# Mutations in a minibinder designed against an SgcJ/EcaC family oxidoreductase

The target is a bacterial SgcJ/EcaC family oxidoreductase.

Target sequence: MDLDSSIESIVSTIENGWNEKKGEKYAEAFTEDAEFISITGKYLSGKNEITEWHNDIFEGVYSNTMLKVTVERTRQITDEIASVDSHFEFLQKGGTYFAPGWVLSHAVLKNTNEGWKILQLNNTVPYEPSR

Starting binder sequence: MTPEERRARYRARARKMIREIEEKAKSLPPELREIVREQAEQVRRELGGRRIYWLLAFLGVLGAAVEQGKPELIQKFKNGEADFP

Structure prediction before any mutation:
Amino acid sequence: MDLDSSIESIVSTIENGWNEKKGEKYAEAFTEDAEFISITGKYLSGKNEITEWHNDIFEGVYSNTMLKVTVERTRQITDEIASVDSHFEFLQKGGTYFAPGWVLSHAVLKNTNEGWKILQLNNTVPYEPSR
Amino acid sequence: MTPEERRARYRARARKMIREIEEKAKSLPPELREIVREQAEQVRRELGGRRIYWLLAFLGVLGAAVEQGKPELIQKFKNGEADFP
């Protein structure tokens, strides 16, 4: 499967999973052995932990948010490995952005039999709050 | 941009968030309005310190608690139980 089409599918998957508040749907974009590091340094190992943790997130301060993902940069490294930089915007109904309402996401993708999937995702908070 | 200029931007953002949260809190029951008043006052006292990133995250939690009418979200954050992607 072509990388660009897979990236579009990954973005749609994580947006839909977030917006439906379903950790299982969100985690479909990840490999079974994927790793996830949050902005506060929490480590998640494997799709099940990623699922469970996002279900917890959806019960808390992010329960009324929508996710919008904008891809900033794509780099194919090998036939089997790529990276994607994107920003995630967390938008509250009613107009006030939630802080941190914007994270920079760096994803390492692996080409699998089912297309490209997220192997590793690391989030960070940008220094400049205007974007 | 210097580190000092960056901190000033963060403080300005925090002050804007406090004002927006306080405005939305006017429609809350008196008990919740008092919680918001106390928390906003505490944040203002700490804005000049070294914890500006933590204060911005806390203001996000305070805003969510006001938007959802769920003051328990504040205590969950203070207990280390709130998660951020």

Every structure described here, and every gain, loss or lack of effect, is a computed estimate rather than a measurement.

## Round 1: F to W at position 84

Changing F to W at position 84, in the binder's C-terminal loop, makes no appreciable difference in silico. The model cannot reliably place the binder on the target with either aromatic residue, so no contacts can be compared. The starting sequence remains the working design.

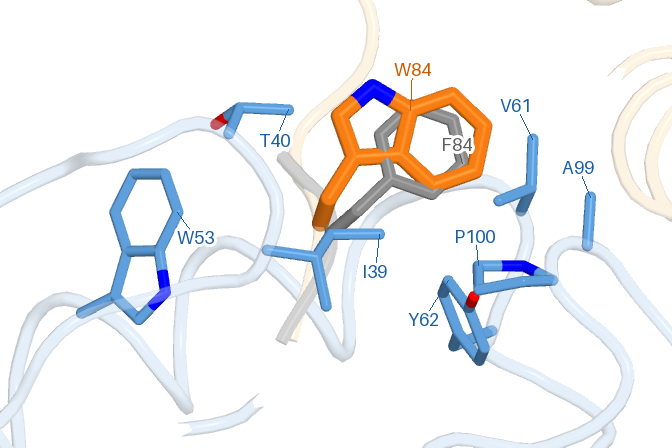
F to W at position 84, with the old side chain in gray, the new one in orange, and target residues including I39, T40 and Y62 in blue. Only one of the repeated predictions is pictured each time, with dashes for its possible hydrogen bonds; a bond that most other predictions lack is treated as absent in the text.

## Round 2: E to D at position 67

In binder helix 3, E to D at position 67 is expected neither to help nor to hurt. The mutation shortens the side chain while keeping its negative charge, and the binder's placement stays uncertain. E67 is retained.

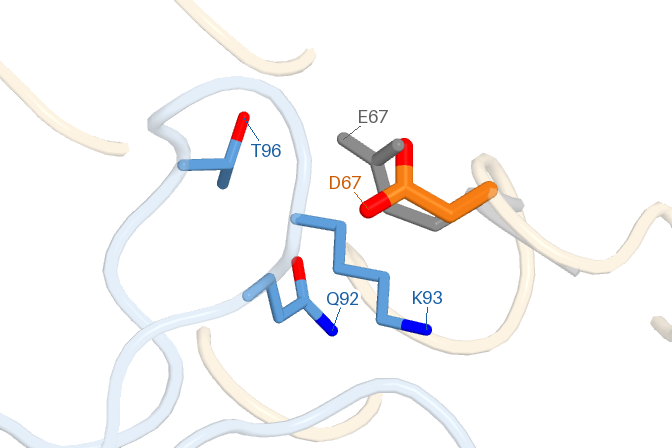
E to D at position 67, shown with target Q92, K93 and T96.

## Round 3: R to V at position 6 and Y to F at position 10

Together, R to V at position 6 and Y to F at position 10 leave predicted binding about the same. The pair removes a charge and a hydroxyl group from helix 1, but the binder still has no dependable docking arrangement. Neither mutation is kept.

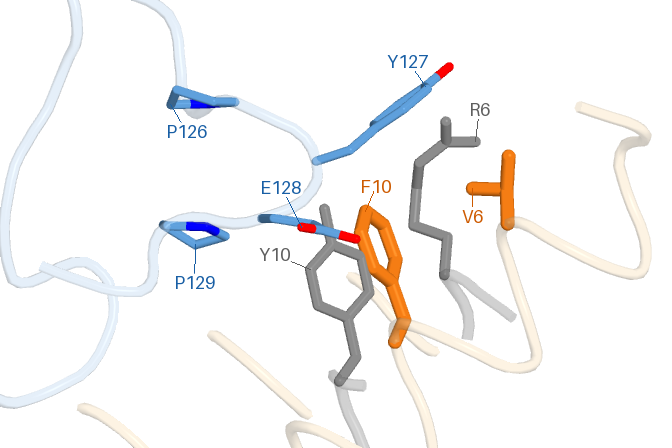
R to V at position 6 and Y to F at position 10, shown with target P126, Y127, E128 and P129.

## Round 4: R to E at position 50 and Y to W at position 53

With R to E at position 50 and Y to W at position 53, the design is expected to be a stronger binder. The model now settles on a placement. Binder W53, in helix 3, rests against target I39 and V125, while binder E50, in the preceding loop, only grazes target Y127.

The large indole ring plausibly offers these nonpolar residues more surface than tyrosine does. However, the charge reversal at position 50 arrives at the same time, so neither mutation can be credited alone. Both enter the working design.

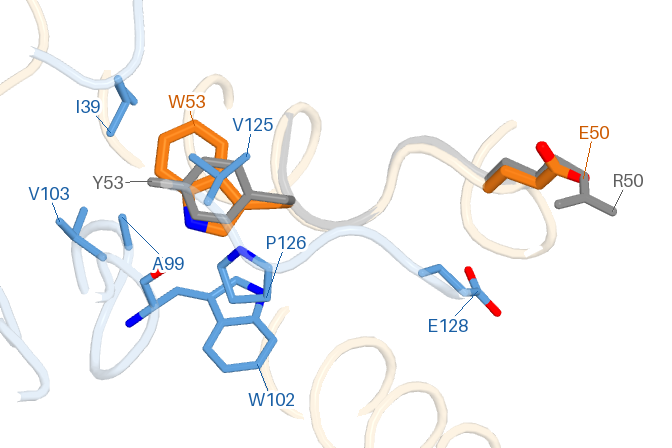
R to E at position 50 and Y to W at position 53, with the old binder laid onto the new pose and target residues including I39, W102 and V125 drawn.

## Round 5: R to Y at position 51

The variant carrying R to Y at position 51 performs on a par with the working design in silico. Neither side chain at this loop position touches the target consistently, which may explain why trading a charge for a ring matters little. R51 stays.

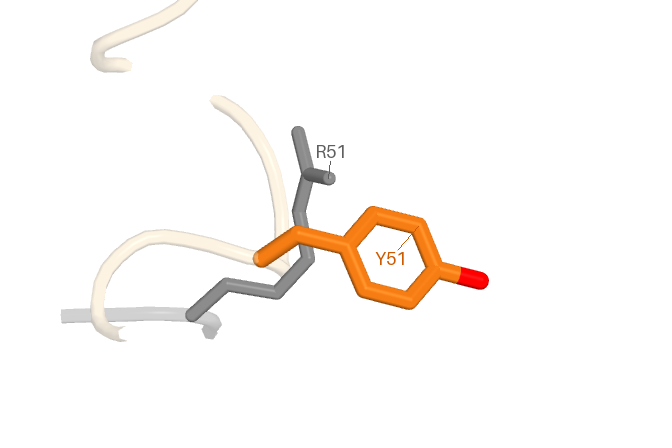
R to Y at position 51, with no target residue near enough to be drawn.

## Round 6: V to P at position 61

V to P at position 61 makes the design far more likely to bind, by the model. The binder's valine, in helix 3, lies against the target's own V61. Proline keeps that contact and adds target F98, and the binder shifts on the target.

Binder R6 now meets target S130 and R131, and binder Y10 hydrogen-bonds to the R131 backbone. In exchange, binder W53 leaves target I39, binder F84 leaves target Y62, and binder Q68 loses a hydrogen bond to target S63.

Proline often disrupts helices, but its compact ring fits well against aromatic side chains. That fit, perhaps with a local bend in the helix, may favor the new arrangement. P61 is carried forward.

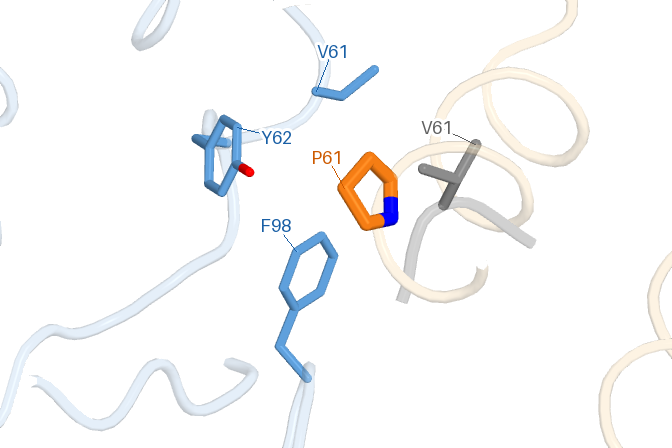
V to P at position 61, shown with target V61, Y62 and F98.

## Round 7: Q to L at position 68

Replacing Q with L at position 68, in helix 3, has essentially no predicted effect. Glutamine hydrogen-bonds to the backbone of target G60, whereas leucine only brushes target G60, V61 and S63. Elsewhere, binder W53 reaches target E128, and binder P85 gains contact with target I57 and a backbone hydrogen bond to target N123. These gains may offset the lost bond, or that bond may contribute little. Q68 is retained.

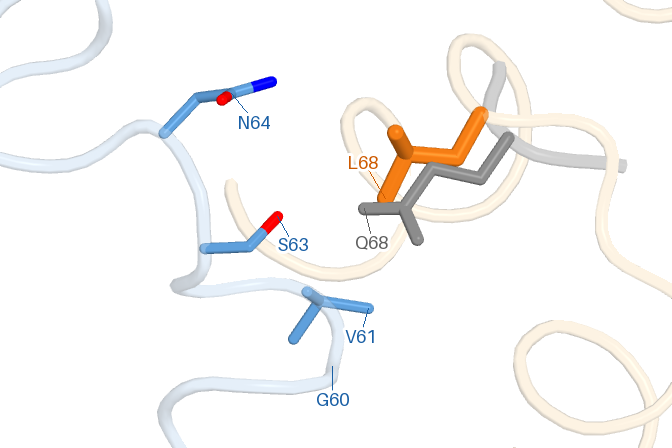
Q to L at position 68, shown with target G60, V61, S63 and N64.

## Round 8: A to F at position 65

A to F at position 65 is expected to hurt severely. The alanine, one turn along helix 3 from binder P61, makes only light contact with target V61. With phenylalanine, the model can no longer dock the binder reliably. A likely reading is that the space accommodates a methyl group but not a phenyl ring. The mutation is discarded.

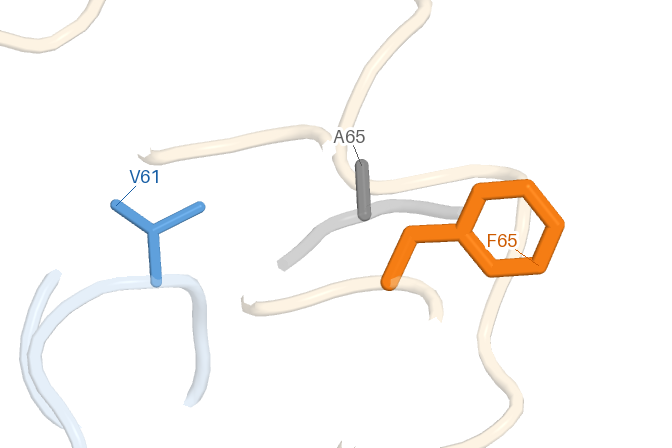
A to F at position 65, shown with target V61.

## Round 9: P to K at position 61

With P to K at position 61, the design underperforms by a wide margin in silico. Lysine still contacts target F98 but exchanges target V61 for Y62. Binder R6, Y10 and W54 lose contacts with target S130, R131 and I39, respectively. Binder P85 gains target I57 and a backbone hydrogen bond to N123, evidently without compensating. A long, charged side chain seems poorly suited to this nonpolar patch, and P61 stays.

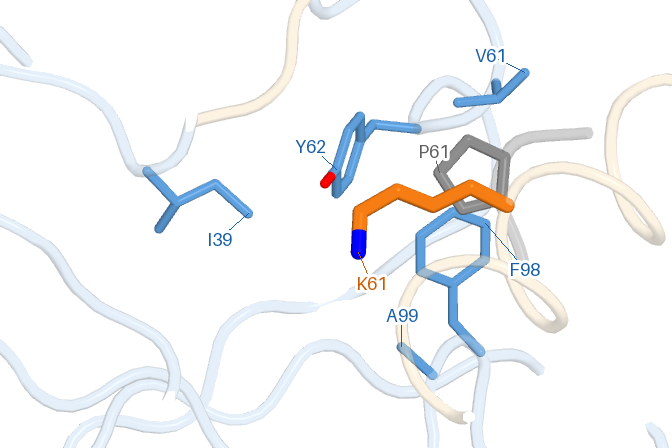
P to K at position 61, shown with target residues including V61, Y62 and F98.

## Round 10: F to K at position 84

F to K at position 84 is expected to give a much weaker binder. Both side chains lie against target I39 and T40, but the surrounding interface thins. Binder Y10 loses contact with target R131, binder W54 leaves target T40, and binder D83 no longer hydrogen-bonds to target W53.

Lysine's flexible chain probably supports the C-terminal loop less well than a flat ring does. The neutral result for tryptophan in round 1 says little here, because that binder had no settled placement. F84 is retained.

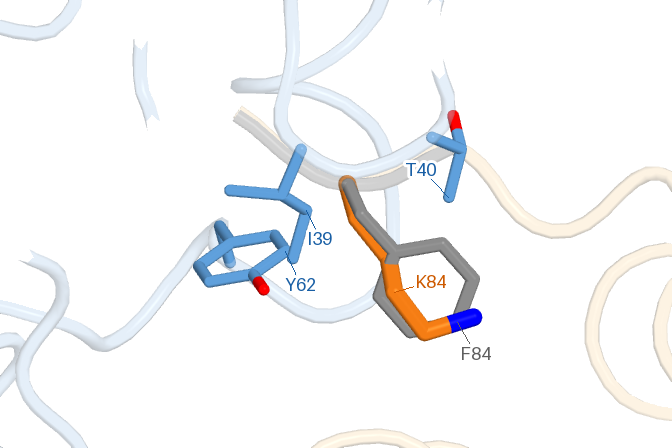
F to K at position 84, shown with target I39, T40 and Y62.

## Round 11: P to L at position 61

The model rates the variant with P to L at position 61 as far less likely to bind. Leucine contacts target Y62 in place of V61 and F98, and binder R6 loses its contacts with target P129, S130 and R131.

Valine, lysine and leucine all fall well short of proline, so nonpolar character alone is insufficient. Only proline touches both target V61 and F98, suggesting that its shape or backbone constraint is what matters. The working design keeps P61.

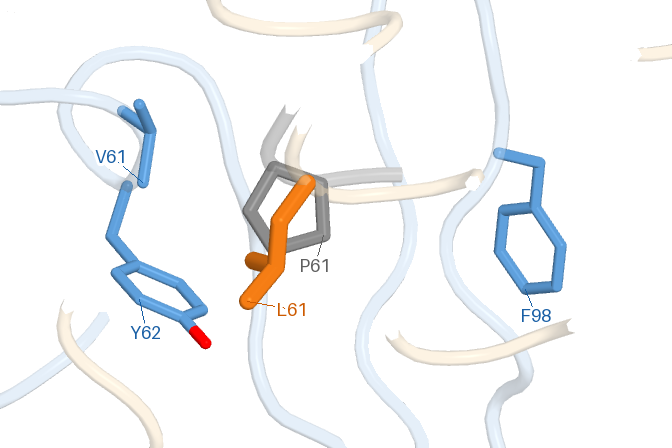
P to L at position 61, shown with target V61, Y62 and F98.

## Round 12: A to N at position 65

Changing A to N at position 65 markedly weakens predicted binding. Asparagine presses more closely on target V61 than alanine does and hydrogen-bonds to its backbone, but the binder moves. Binder R6 gives up its backbone hydrogen bond to target P129 and its contacts with P129 and S130, forming a salt bridge with target E128 instead. Binder E50 picks up target P129 and a hydrogen bond to the S130 backbone.

New polar bonds thus do not guarantee a better prediction. As with phenylalanine, the extra bulk probably disturbs the close approach that alanine allows. A65 stays.

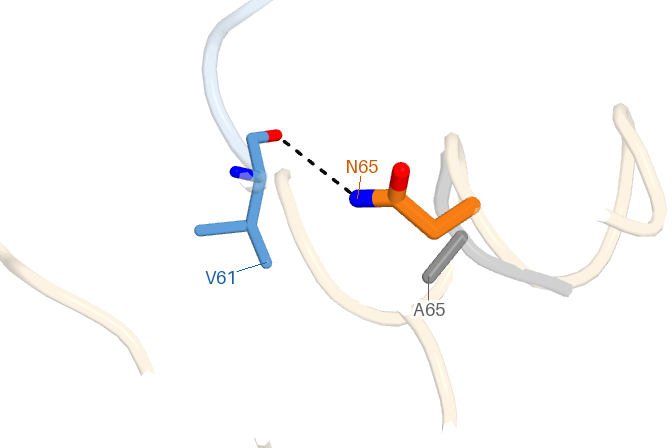
A to N at position 65, with the old binder laid onto the new pose and target V61 drawn.

## Round 13: P to V at position 85

The variant with P to V at position 85 outperforms the working design in silico. Both versions of this C-terminal residue nestle against target W18, Y62 and F90. Proline forms a backbone-to-backbone hydrogen bond with target I39, whereas valine's backbone bonds to target Y62 and N123. Binder Q68 also regains its hydrogen bond to target S63, and binder W53 trades target G101 for R131.

Valine may preserve the nonpolar fit in this aromatic pocket while freeing the backbone to meet its polar groups. V85 joins the working design.

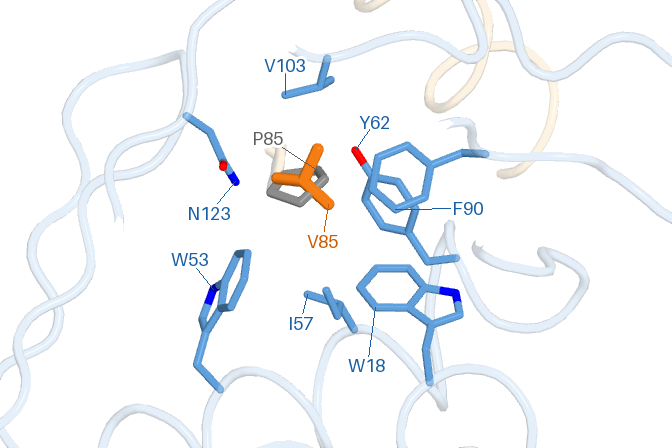
P to V at position 85, shown with target residues including W18, Y62, F90 and N123.

## Round 14: P to S at position 29

P to S at position 29 is neutral in the model. This binder loop position makes no persistent contact with the target in either form, so its added flexibility and polarity apparently matter little. P29 is retained.

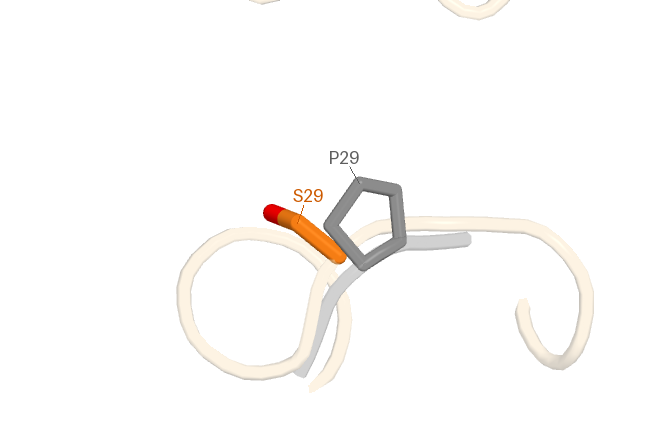
P to S at position 29, with no target residue near enough to be drawn.

## Round 15: K to Y at position 70

With K to Y at position 70, the design is expected to be a far weaker binder. The lysine, in the loop after helix 3, only just reaches target E59, and tyrosine has no lasting target contact. Binder R6 loses its hydrogen bond to the target P129 backbone, binder R7 loses contact with P129, and binder W53 exchanges target R131 for V125.

Removing a positive charge near E59 may contribute, but so faint a contact does not explain the size of the drop. K70 stays.

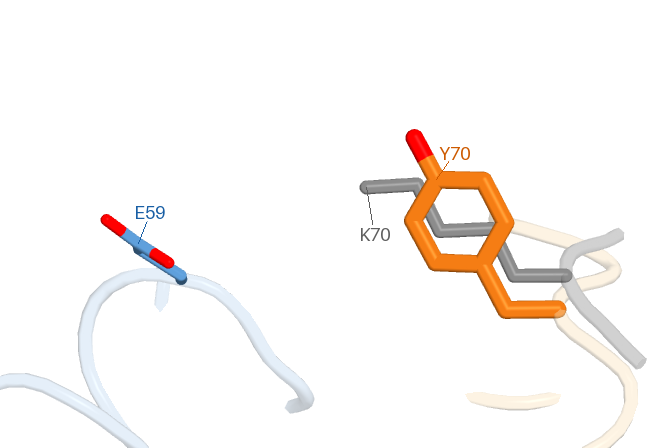
K to Y at position 70, shown with target E59.

## Round 16: R to A at position 51

Predicted binding holds steady with R to A at position 51. In the current arrangement the arginine lies against target Y127, and alanine does too, while binder W53 adds a contact with target S130. Together with round 5, this suggests that arginine's length and charge are dispensable here. The working design is unchanged.

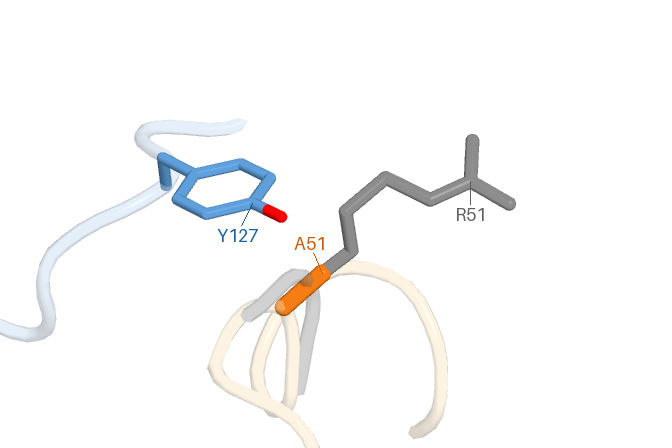
R to A at position 51, shown with target Y127.

## Round 17: K to E at position 16 and Q to L at position 68

Combining K to E at position 16 with Q to L at position 68 gives about the same result in silico as the working design. Position 16, in helix 1, does not engage the target with either charge. Leucine gives up glutamine's hydrogen bonds to target S63 and the G60 backbone, and merely skims both residues. As in round 7, polar bonding from position 68 appears optional. Neither mutation is kept.

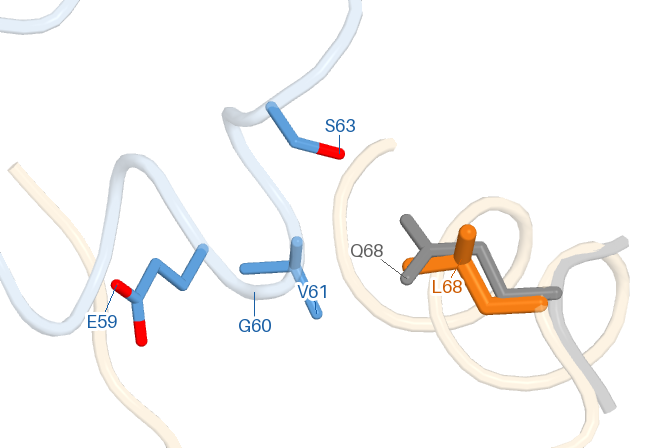
Q to L at position 68, shown with target E59, G60, V61 and S63.

## The resulting design

The best design is the one from round 13. It carries R to E at position 50, Y to W at position 53, V to P at position 61 and P to V at position 85. It is far more likely than the starting sequence to bind, by the model, and its interface is predicted with confidence.

Final binder sequence: MTPEERRARYRARARKMIREIEEKAKSLPPELREIVREQAEQVRRELGGERIWWLLAFLGPLGAAVEQGKPELIQKFKNGEADFV

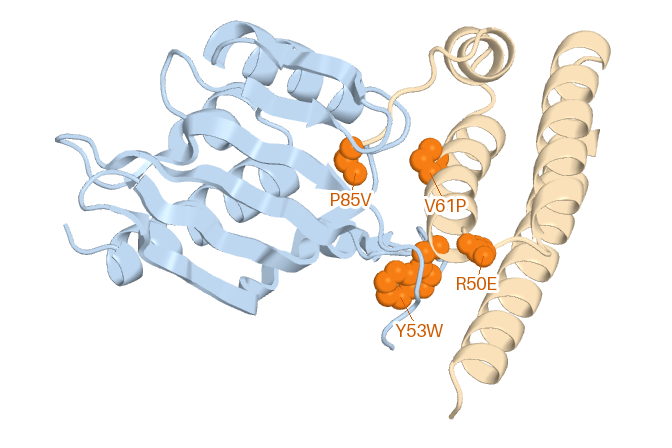
The whole final complex, with the target in pale blue, the binder in pale orange, and side chains that differ from the start as orange spheres.

## What the predictions favor against this target

The predictions favor a close nonpolar fit between binder helix 3 and target V61 and F98. Proline is strongly preferred at binder position 61, with binder A64 alongside and a small residue at position 65. Earlier in that helix, binder W53 covers target W102, P126, P129 and R131, although its benefit is not separated from that of binder E50.

At the binder's C terminus, the model favors aromatic F84 against target I39 and T40, and compact, nonpolar V85 among target W18, Y62 and F90, with its backbone available for hydrogen bonds. Binder R6, R7 and Y10 hold the target's tail from E128 to R131 through packing, hydrogen bonds and a salt bridge. Several of the poorest variants lose some of these contacts, but the side chains required there are not tested in a docked design.

Binder positions 16, 29, 51 and 68 tolerate the substitutions tried. The predictions argue against valine, leucine or lysine at position 61, added bulk at position 65 even when it brings a hydrogen bond, lysine at position 84, and tyrosine in place of lysine at position 70.